The binder covers a patch of the bacterial putative ABC transporter ATP-binding protein YxlF where a long loop runs beside a helix bearing exposed aromatic side chains, with charged residues around the rim.

Target sequence: MLLQVDGLRKTFGRRVAVDGIGFSLDVGEIVGFLGPNGAGKTTTMRMIAGYLEPDEGVAKIFNIDVAQERRRAQERLGYLPEGAPLYGEMTPWTFLRFVAETRGMSREAARHAVRRAAQDARLGETIDQPIETLSKGYRRRVGLASALLHDPLLLILDEPTDGLDPNQRHAVRDLIRKLGEERGLIISTHSLEEVEAVCTRAIVIDQGRIVADKTPEALKEEHGSLERAFQTLTRGEERV

The starting design is a helical minibinder of 66 residues: SLEEEIKEKLEEMEAYAHSDSMKEFIKSLKKEFKKISSSDDVSEEELEKFKDFLQILLNLVINNNQ

Modelled complex:
Amino acid sequence: MLLQVDGLRKTFGRRVAVDGIGFSLDVGEIVGFLGPNGAGKTTTMRMIAGYLEPDEGVAKIFNIDVAQERRRAQERLGYLPEGAPLYGEMTPWTFLRFVAETRGMSREAARHAVRRAAQDARLGETIDQPIETLSKGYRRRVGLASALLHDPLLLILDEPTDGLDPNQRHAVRDLIRKLGEERGLIISTHSLEEVEAVCTRAIVIDQGRIVADKTPEALKEEHGSLERAFQTLTRGEERV
Amino acid sequence: SLEEEIKEKLEEMEAYAHSDSMKEFIKSLKKEFKKISSSDDVSEEELEKFKDFLQILLNLVINNNQ
Repeated sequence: MLLQVDGLRKTFGRRVAVDGIGFSLDVGEIVGFLGPNGAGKTTTMRMIAGYLEPDEGVAKIFNIDVAQERRRAQERLGYLPEGAPLYGEMTPWTFLRFVAETRGMSREAARHAVRRAAQDARLGETIDQPIETLSKGYRRRVGLASALLHDPLLLILDEPTDGLDPNQRHAVRDLIRKLGEERGLIISTHSLEEVEAVCTRAIVIDQGRIVADKTPEALKEEHGSLERAFQTLTRGEERV
Repeated sequence: SLEEEIKEKLEEMEAYAHSDSMKEFIKSLKKEFKKISSSDDVSEEELEKFKDFLQILLNLVINNNQ
């Protein structure tokens, strides 16, 4: 079992941001977190990635408790936060090599890891161009490559296609599908198109709780369309 | 403020800067922060995303030094 999440809870002041979320994920699954803004998607992903301590519950990666053994758990996952900003005069090569060395890789291991991650993210010849000259889509791929350097089996991607034009969005979707062949993925999105295009499961989150965990096909059969499923399952269920 | 939080994270990273390459990298991050914070259209959302990215990098630095 790659990921096991049980009863995660997080409160900020009086607001319960995540209220008992639990699910599991294995290699080959691409889970889409779908829900309105503020529903608990990012908070849940931060807790699973070890960047936010839960008030209750547990997340385990290969049976490693993320809260108790944060460093060991983080070696097994890659995390791409929303809109990871990469600007400036450095090249993807320089940036990625630095990140790999910061993870503790030797100079030679870092070089090898960067080459593999750049290939997996399909950076091509852009690896030697200043990041500031790259399109938003290629900058997103640089961020994805940085999350892949240590060869994780779990990837957590926050809004990975948001803000991209149709061609860039298509290219990133293909990367997500390919990466999901031998990994488990969690992606967050507010886009029903993305769920249909890349996800093997959709987890609908509303008010800090999972309100559905089904294949996109099952949601469509049950509700008529993903759009109708979303409207029925979230705070927008009333139709006047 | 988000600007103060970002400055604190950059300063914390500097405490772990042992090599010329780490120092140059942090200098590049400071340059990017200055660009973001001096933009006419900078939003709290963009600063928050930069802060979250810095937290990921800082955790890597801390993990490697423990």

Its helix 2 lies against target Tyr87, Met90, Phe95 and Phe98. Helix 3 follows the target loop from Pro81 to Leu86 and extends to Tyr51, Thr102 and Arg103. All structures and binding outcomes here are predictions, with no measurements behind them. Each round makes substitutions in the template, the best design so far, and is compared with it.

## Round 1: K35E+D52R+F53S

K35E+D52R+F53S comes out far behind in the prediction. In the template, binder Lys35 and Asp52 form salt bridges with target Glu132 and Arg46, while Phe53 rests on target Pro85, Leu86 and Phe95. The variant cannot be placed reliably. Reversed charges and a lost ring are both plausible causes, but their effects cannot be separated.

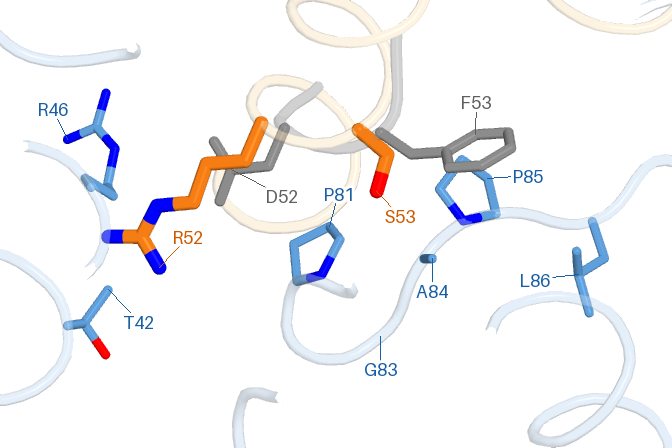
F53S and D52R near target Arg46, Pro85 and Leu86, with old side chains gray, new ones orange and target residues blue. Each close-up shows one of several predicted models, with close polar atoms joined by dashes; some don't hold up in repeat predictions, and the text doesn't count them.

## Round 2: F25D+E32I+K49F

F25D+E32I+K49F is a much poorer predicted binder, with no dependable docking. Binder Phe25 on helix 2 normally sits against target Met90, Phe95 and Phe98, while Glu32 meets target Tyr87 and Lys49 meets Glu82 and Gly83. A carboxylate in the greasy site at 25 is probably costly, though the other substitutions may contribute.

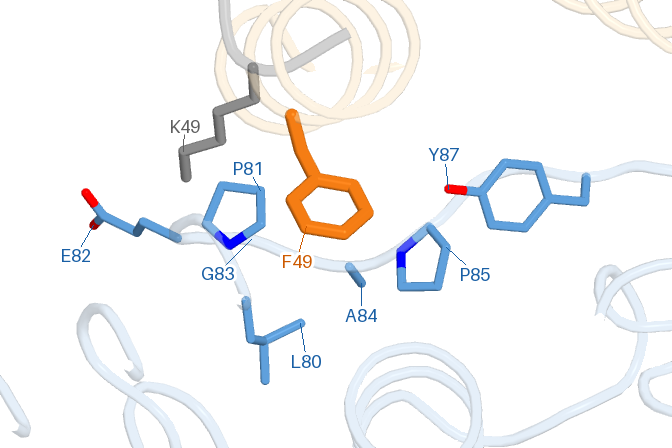
K49F beside target Glu82, Gly83 and Pro85.

## Round 3: F50P+I56Y+L57F

The predicted effect of F50P+I56Y+L57F, all on helix 3, is negative. Originally Phe50 touches target Pro85, Ile56 fits against target Tyr51, Tyr79 and Pro81, and Leu57 grazes target Val99. The variant's placement is uncertain. Proline may distort the helix, and the larger rings may crowd the interface.

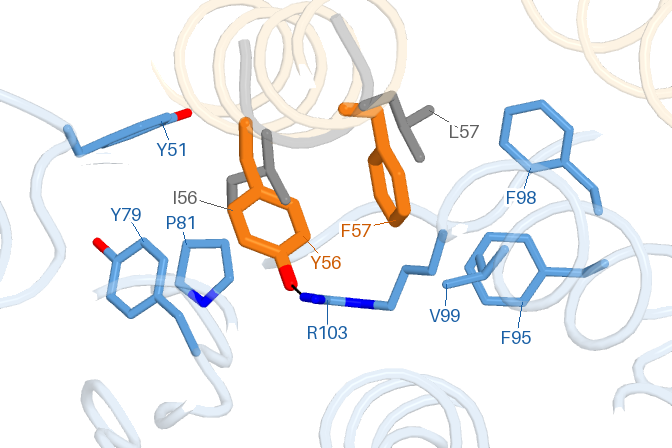
I56Y and L57F with target Tyr51, Tyr79, Pro81 and Val99.

## Round 4: F25L

F25L leaves predicted binding essentially unchanged. Leucine still reaches target Met90 and Phe98 but misses Phe95, and binder Phe50 leaves target Pro85. A smaller hydrophobic side chain appears adequate here. The starting design remains the template.

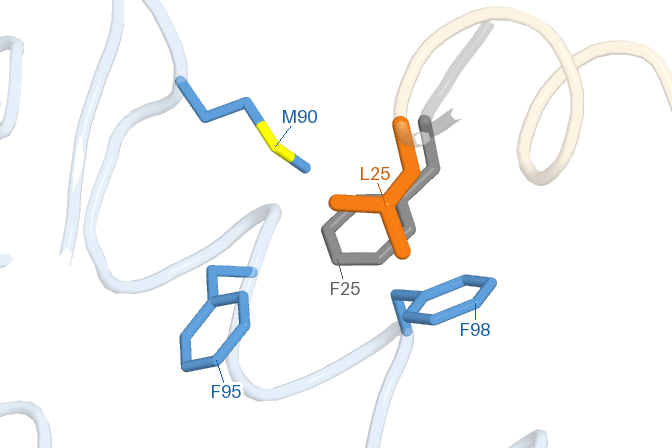
F25L against target Met90, Phe95 and Phe98.

## Round 5: K49Y

K49Y comes out about level in the prediction and is not kept. Like lysine, this helix 3 tyrosine lies along target Glu82 and Gly83. It also hydrogen bonds to Glu82 and touches Pro85, which shows that added contacts need not improve a design.

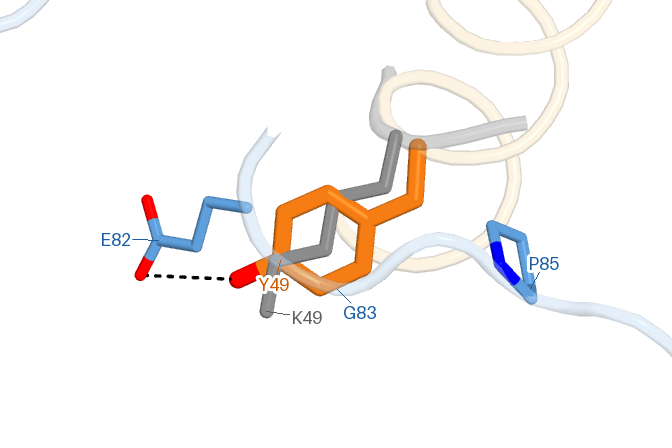
K49Y with target Glu82, Gly83 and Pro85.

## Round 6: F53H

Predicted binding is improved by F53H, which enters the template. Phenylalanine leaned from helix 3 onto target Pro85, Leu86 and Phe95. Histidine instead nestles against Pro81, Ala84 and Pro85 and hydrogen bonds to the Glu82 backbone. Loops expose backbone polar groups, so a ring that both packs and hydrogen bonds plausibly suits this site.

Nearby, binder Glu48 gains a salt bridge to target Arg46, and binder Asp52 and Gln55 reach Pro81 and Tyr51 respectively. Binder Phe50 loses its contact with Pro85.

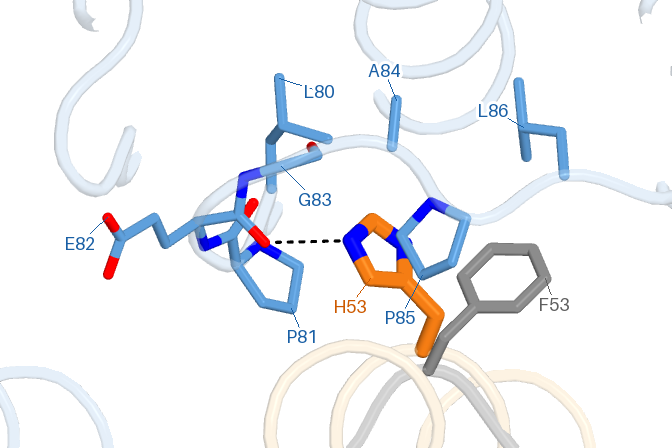
F53H beside target Pro81, Glu82, Ala84 and Pro85.

## Round 7: K49L

With K49L, predicted binding is reduced, so lysine stays. Leucine keeps the contact with target Glu82 and adds Gly83, but binder Glu48 and Asp52 lose their respective contacts with target Arg46 and Pro81. Since tyrosine was tolerated earlier, the likely preference is for some polar group beside Glu82, not necessarily a charge.

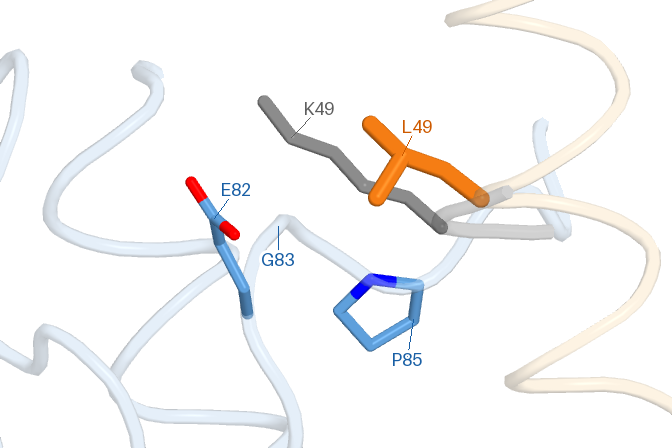
K49L near target Glu82, Gly83 and Pro85.

## Round 8: L29I+N64Y+Q66W

The predicted effect of L29I+N64Y+Q66W is neutral, and the template stands. Binder position 29 touches target Tyr87 either way. At the end of helix 3, Tyr64 keeps asparagine's contact with target Thr102, adds Arg71 and Arg103, and hydrogen bonds to Glu75. The terminal Trp66, however, gives up glutamine's hydrogen bond and packing with target Arg71. Gains and losses may cancel.

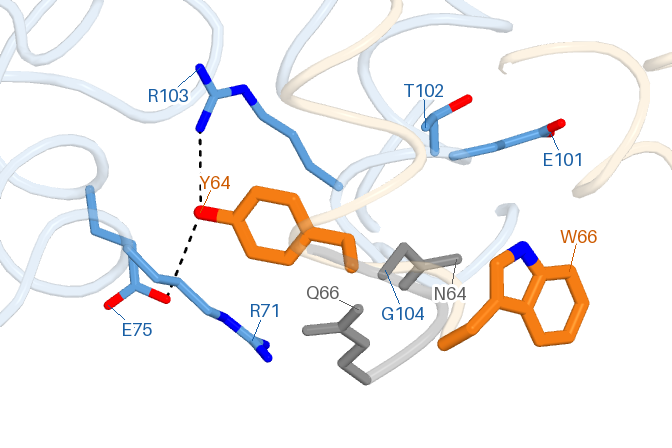
N64Y and Q66W with target Arg71, Glu75, Thr102 and Arg103.

## Round 9: E3K

E3K makes no real difference to predicted binding and is set aside. Neither side chain at this helix 1 position has a lasting contact with the target. A backbone hydrogen bond appears between binder Asn63 and target Arg71, without evident benefit.

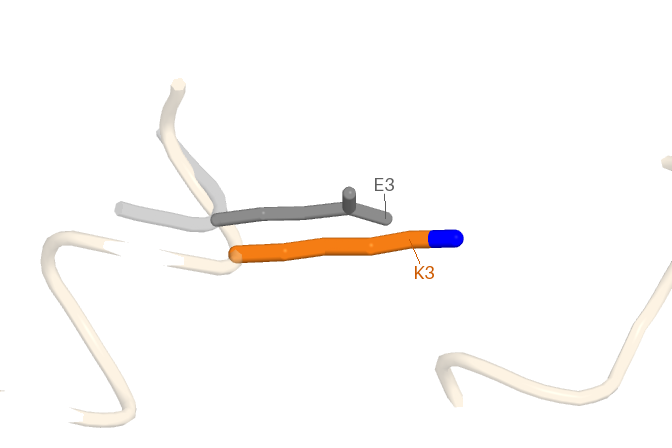
E3K, with no target residue near enough to draw.

## Round 10: E32T+L60N+V61M

E32T+L60N+V61M comes out ahead in the prediction and becomes the template. On helix 2, Thr32 settles onto target Tyr87, which glutamate only brushed. On helix 3, Asn60 retains leucine's contact with target Arg103 and adds packing and a hydrogen bond to Thr102. Met61 touches that threonine as valine did.

Binder Ser19 and Ser21 now hydrogen bond to target Glu101, and Met22 trades target Phe98 for Glu101. Meanwhile, the binder's Glu48 salt bridge and His53 hydrogen bond disappear. Better polar pairing around target Glu101 and Thr102 may explain the gain, but no single substitution can be credited.

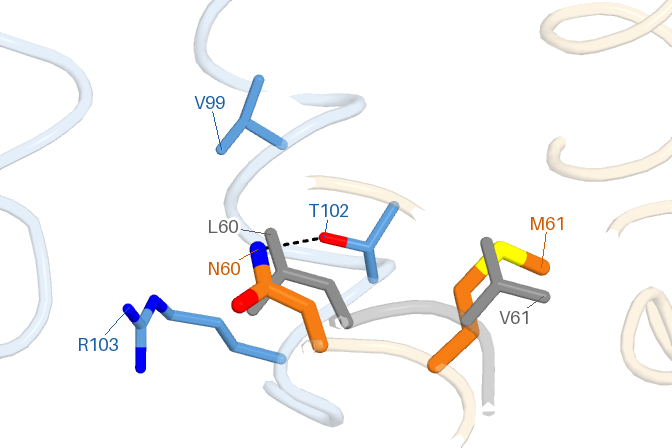
L60N and V61M beside target Val99, Thr102 and Arg103.

## Round 11: H53D

H53D sharply reduces predicted binding and is discarded. The template's histidine lies against target Pro81 and Pro85, whereas the aspartate variant finds no convincing position. Aspartate lacks the ring shared by histidine and phenylalanine, and its charge probably sits badly near backbone carbonyls and target Glu82.

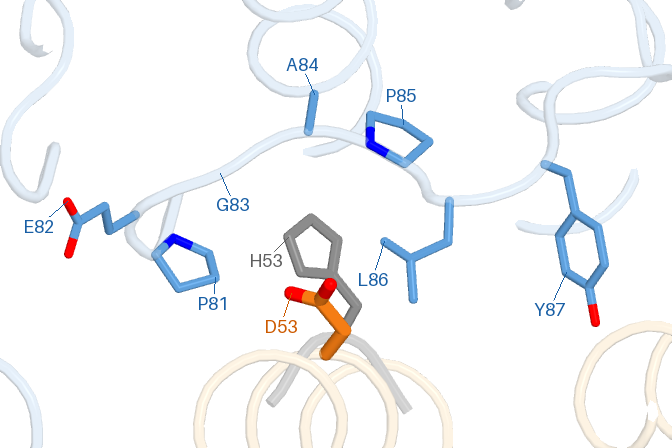
H53D with target Pro81, Glu82 and Pro85.

## Round 12: I56V

I56V gives a better predicted binder and is carried forward. Valine touches the same target residues as isoleucine: Tyr51, Tyr79 and Pro81. The differences lie further along helix 3, where His53 hydrogen bonds to the backbone of target Pro81 and Glu82, and Lys49 forms a salt bridge with Glu82 while leaving Gly83. Trimming one carbon may let the helix sit closer to the loop.

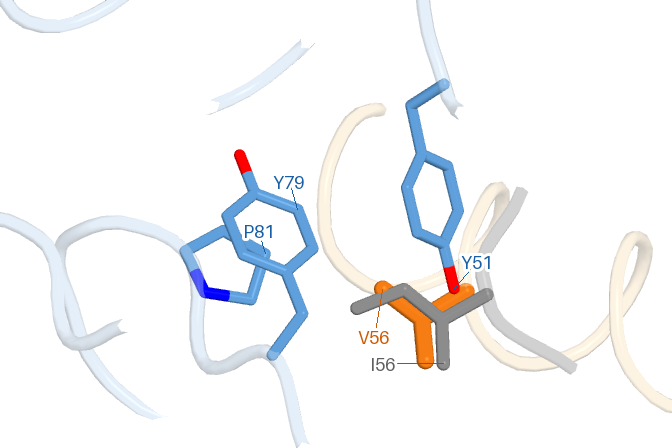
I56V against target Tyr51, Tyr79 and Pro81.

## Round 13: M22L

Predicted binding is about the same with M22L, so methionine remains. Either helix 2 side chain rests on target Glu101 and Thr102, suggesting that similar nonpolar bulk suffices. A new hydrogen bond from binder Asn60 to target Arg103 brings no clear advantage.

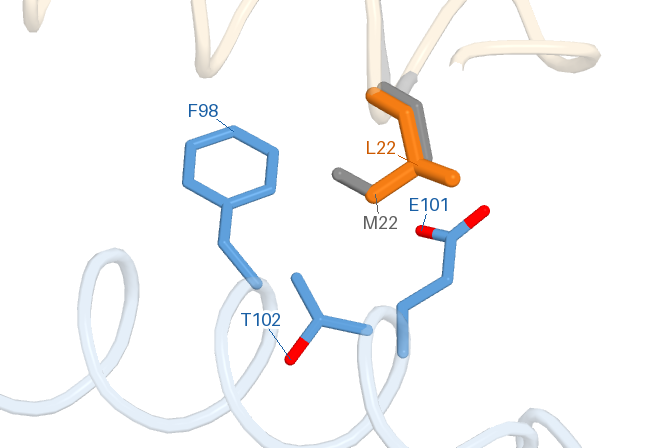
M22L near target Phe98, Glu101 and Thr102.

## Round 14: S28L+K49N+Q55E

S28L+K49N+Q55E roughly ties with the template in the prediction and is not adopted. Leu28 makes fuller contact with target Met90 than serine did. Asn49 stays against target Glu82 but cannot form lysine's salt bridge. Glu55 remains on target Tyr51 and pairs with Arg46, but binder Asp52 loses that same partner. Binder Leu29 and Phe50 also leave target Tyr87, so the exchanges appear to balance.

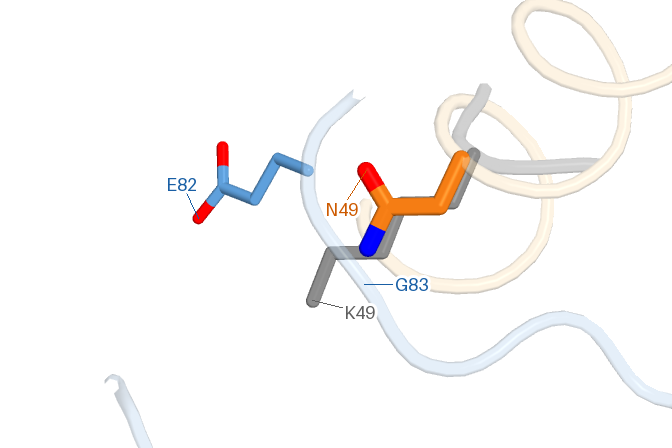
K49N beside target Glu82 and Gly83.

## Round 15: M22L+S37K+Q55E

For M22L+S37K+Q55E, the predicted effect is negligible, and the template holds. Leu22 preserves methionine's contacts, and position 37 on helix 2 has no stable target partner before or after. Binder Glu55 again takes target Arg46 from Asp52, so the salt bridge merely moves.

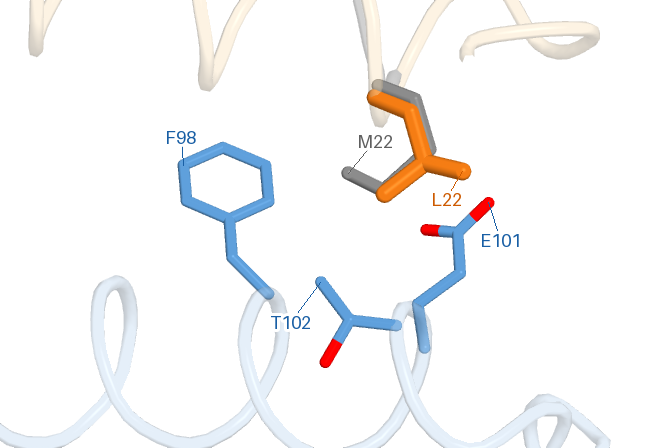
M22L with target Phe98, Glu101 and Thr102.

## Round 16: S19T+Q55E+N64A

S19T+Q55E+N64A is a comparable predicted binder and is not retained. In the binder's loop, Thr19 offers target Glu101 a hydroxyl just as serine did. Ala64 touches target Arg103 like asparagine, and Glu55 once more replaces Asp52 as the partner of target Arg46. The interface chemistry is largely conserved.

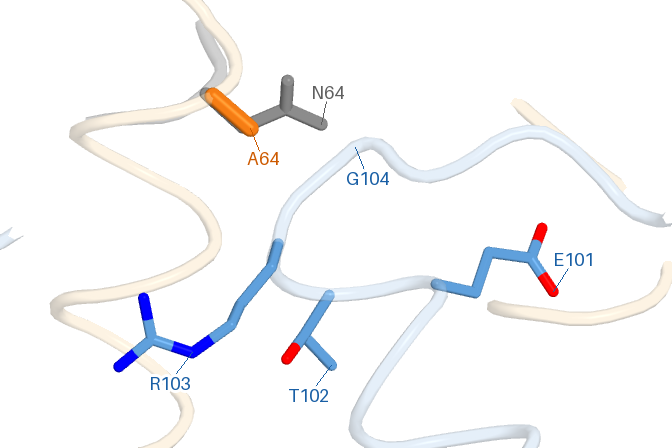
N64A near target Thr102, Arg103 and Gly104.

## Round 17: E3K

On the current template, E3K again leaves predicted binding unchanged and is dropped. Position 3 still has no stable target contact. Binder Thr32 slips off target Tyr87, a shift that the local contacts do not explain.

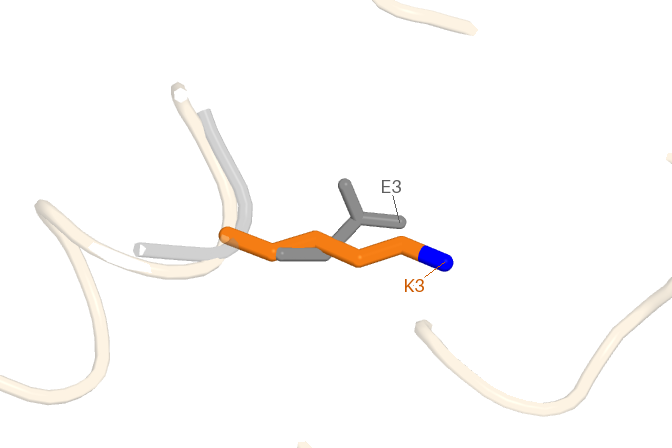
E3K, with no target residue within drawing range.

## What the target asks of a binder

The best design carries E32T+F53H+I56V+L60N+V61M and comes out far ahead of the start in the prediction, with a confidently modelled interface.

Its sequence: SLEEEIKEKLEEMEAYAHSDSMKEFIKSLKKTFKKISSSDDVSEEELEKFKDHLQVLLNNMINNNQ

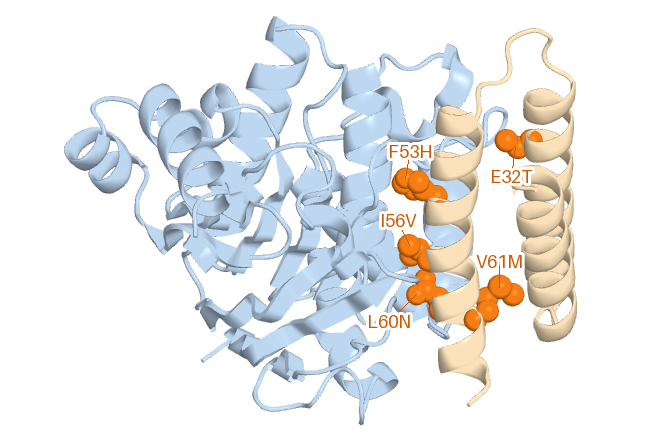
The whole complex, with the target pale blue, the binder pale orange and side chains that differ from the start as orange spheres.

On binder helix 3, the predictions favor histidine at 53, a ring that can hydrogen bond to the backbone of target Pro81 and Glu82, and a compact valine at 56 against target Tyr51, Tyr79 and Pro81. Single substitutions support both choices. They also favor a side chain with a polar group at 49, beside target Glu82. An acid at 52 pairs with target Arg46, and another at 55 brings no apparent gain.

On helix 2, the predictions accept phenylalanine or leucine at 25, facing the hydrophobic surface of target Met90 and Phe98. Binder Thr32, Asn60 and Met61 are favored as a set, engaging target Tyr87, Thr102 and Arg103, while hydroxyls at binder 19 and 21 pair with target Glu101.

The clearest things to avoid are aspartate at 53 and leucine at 49. Charge at 25, charge reversals at 35 and 52, serine at 53, proline in helix 3 and bulky rings at 56 and 57 are also suspect, although each is tested only in combination.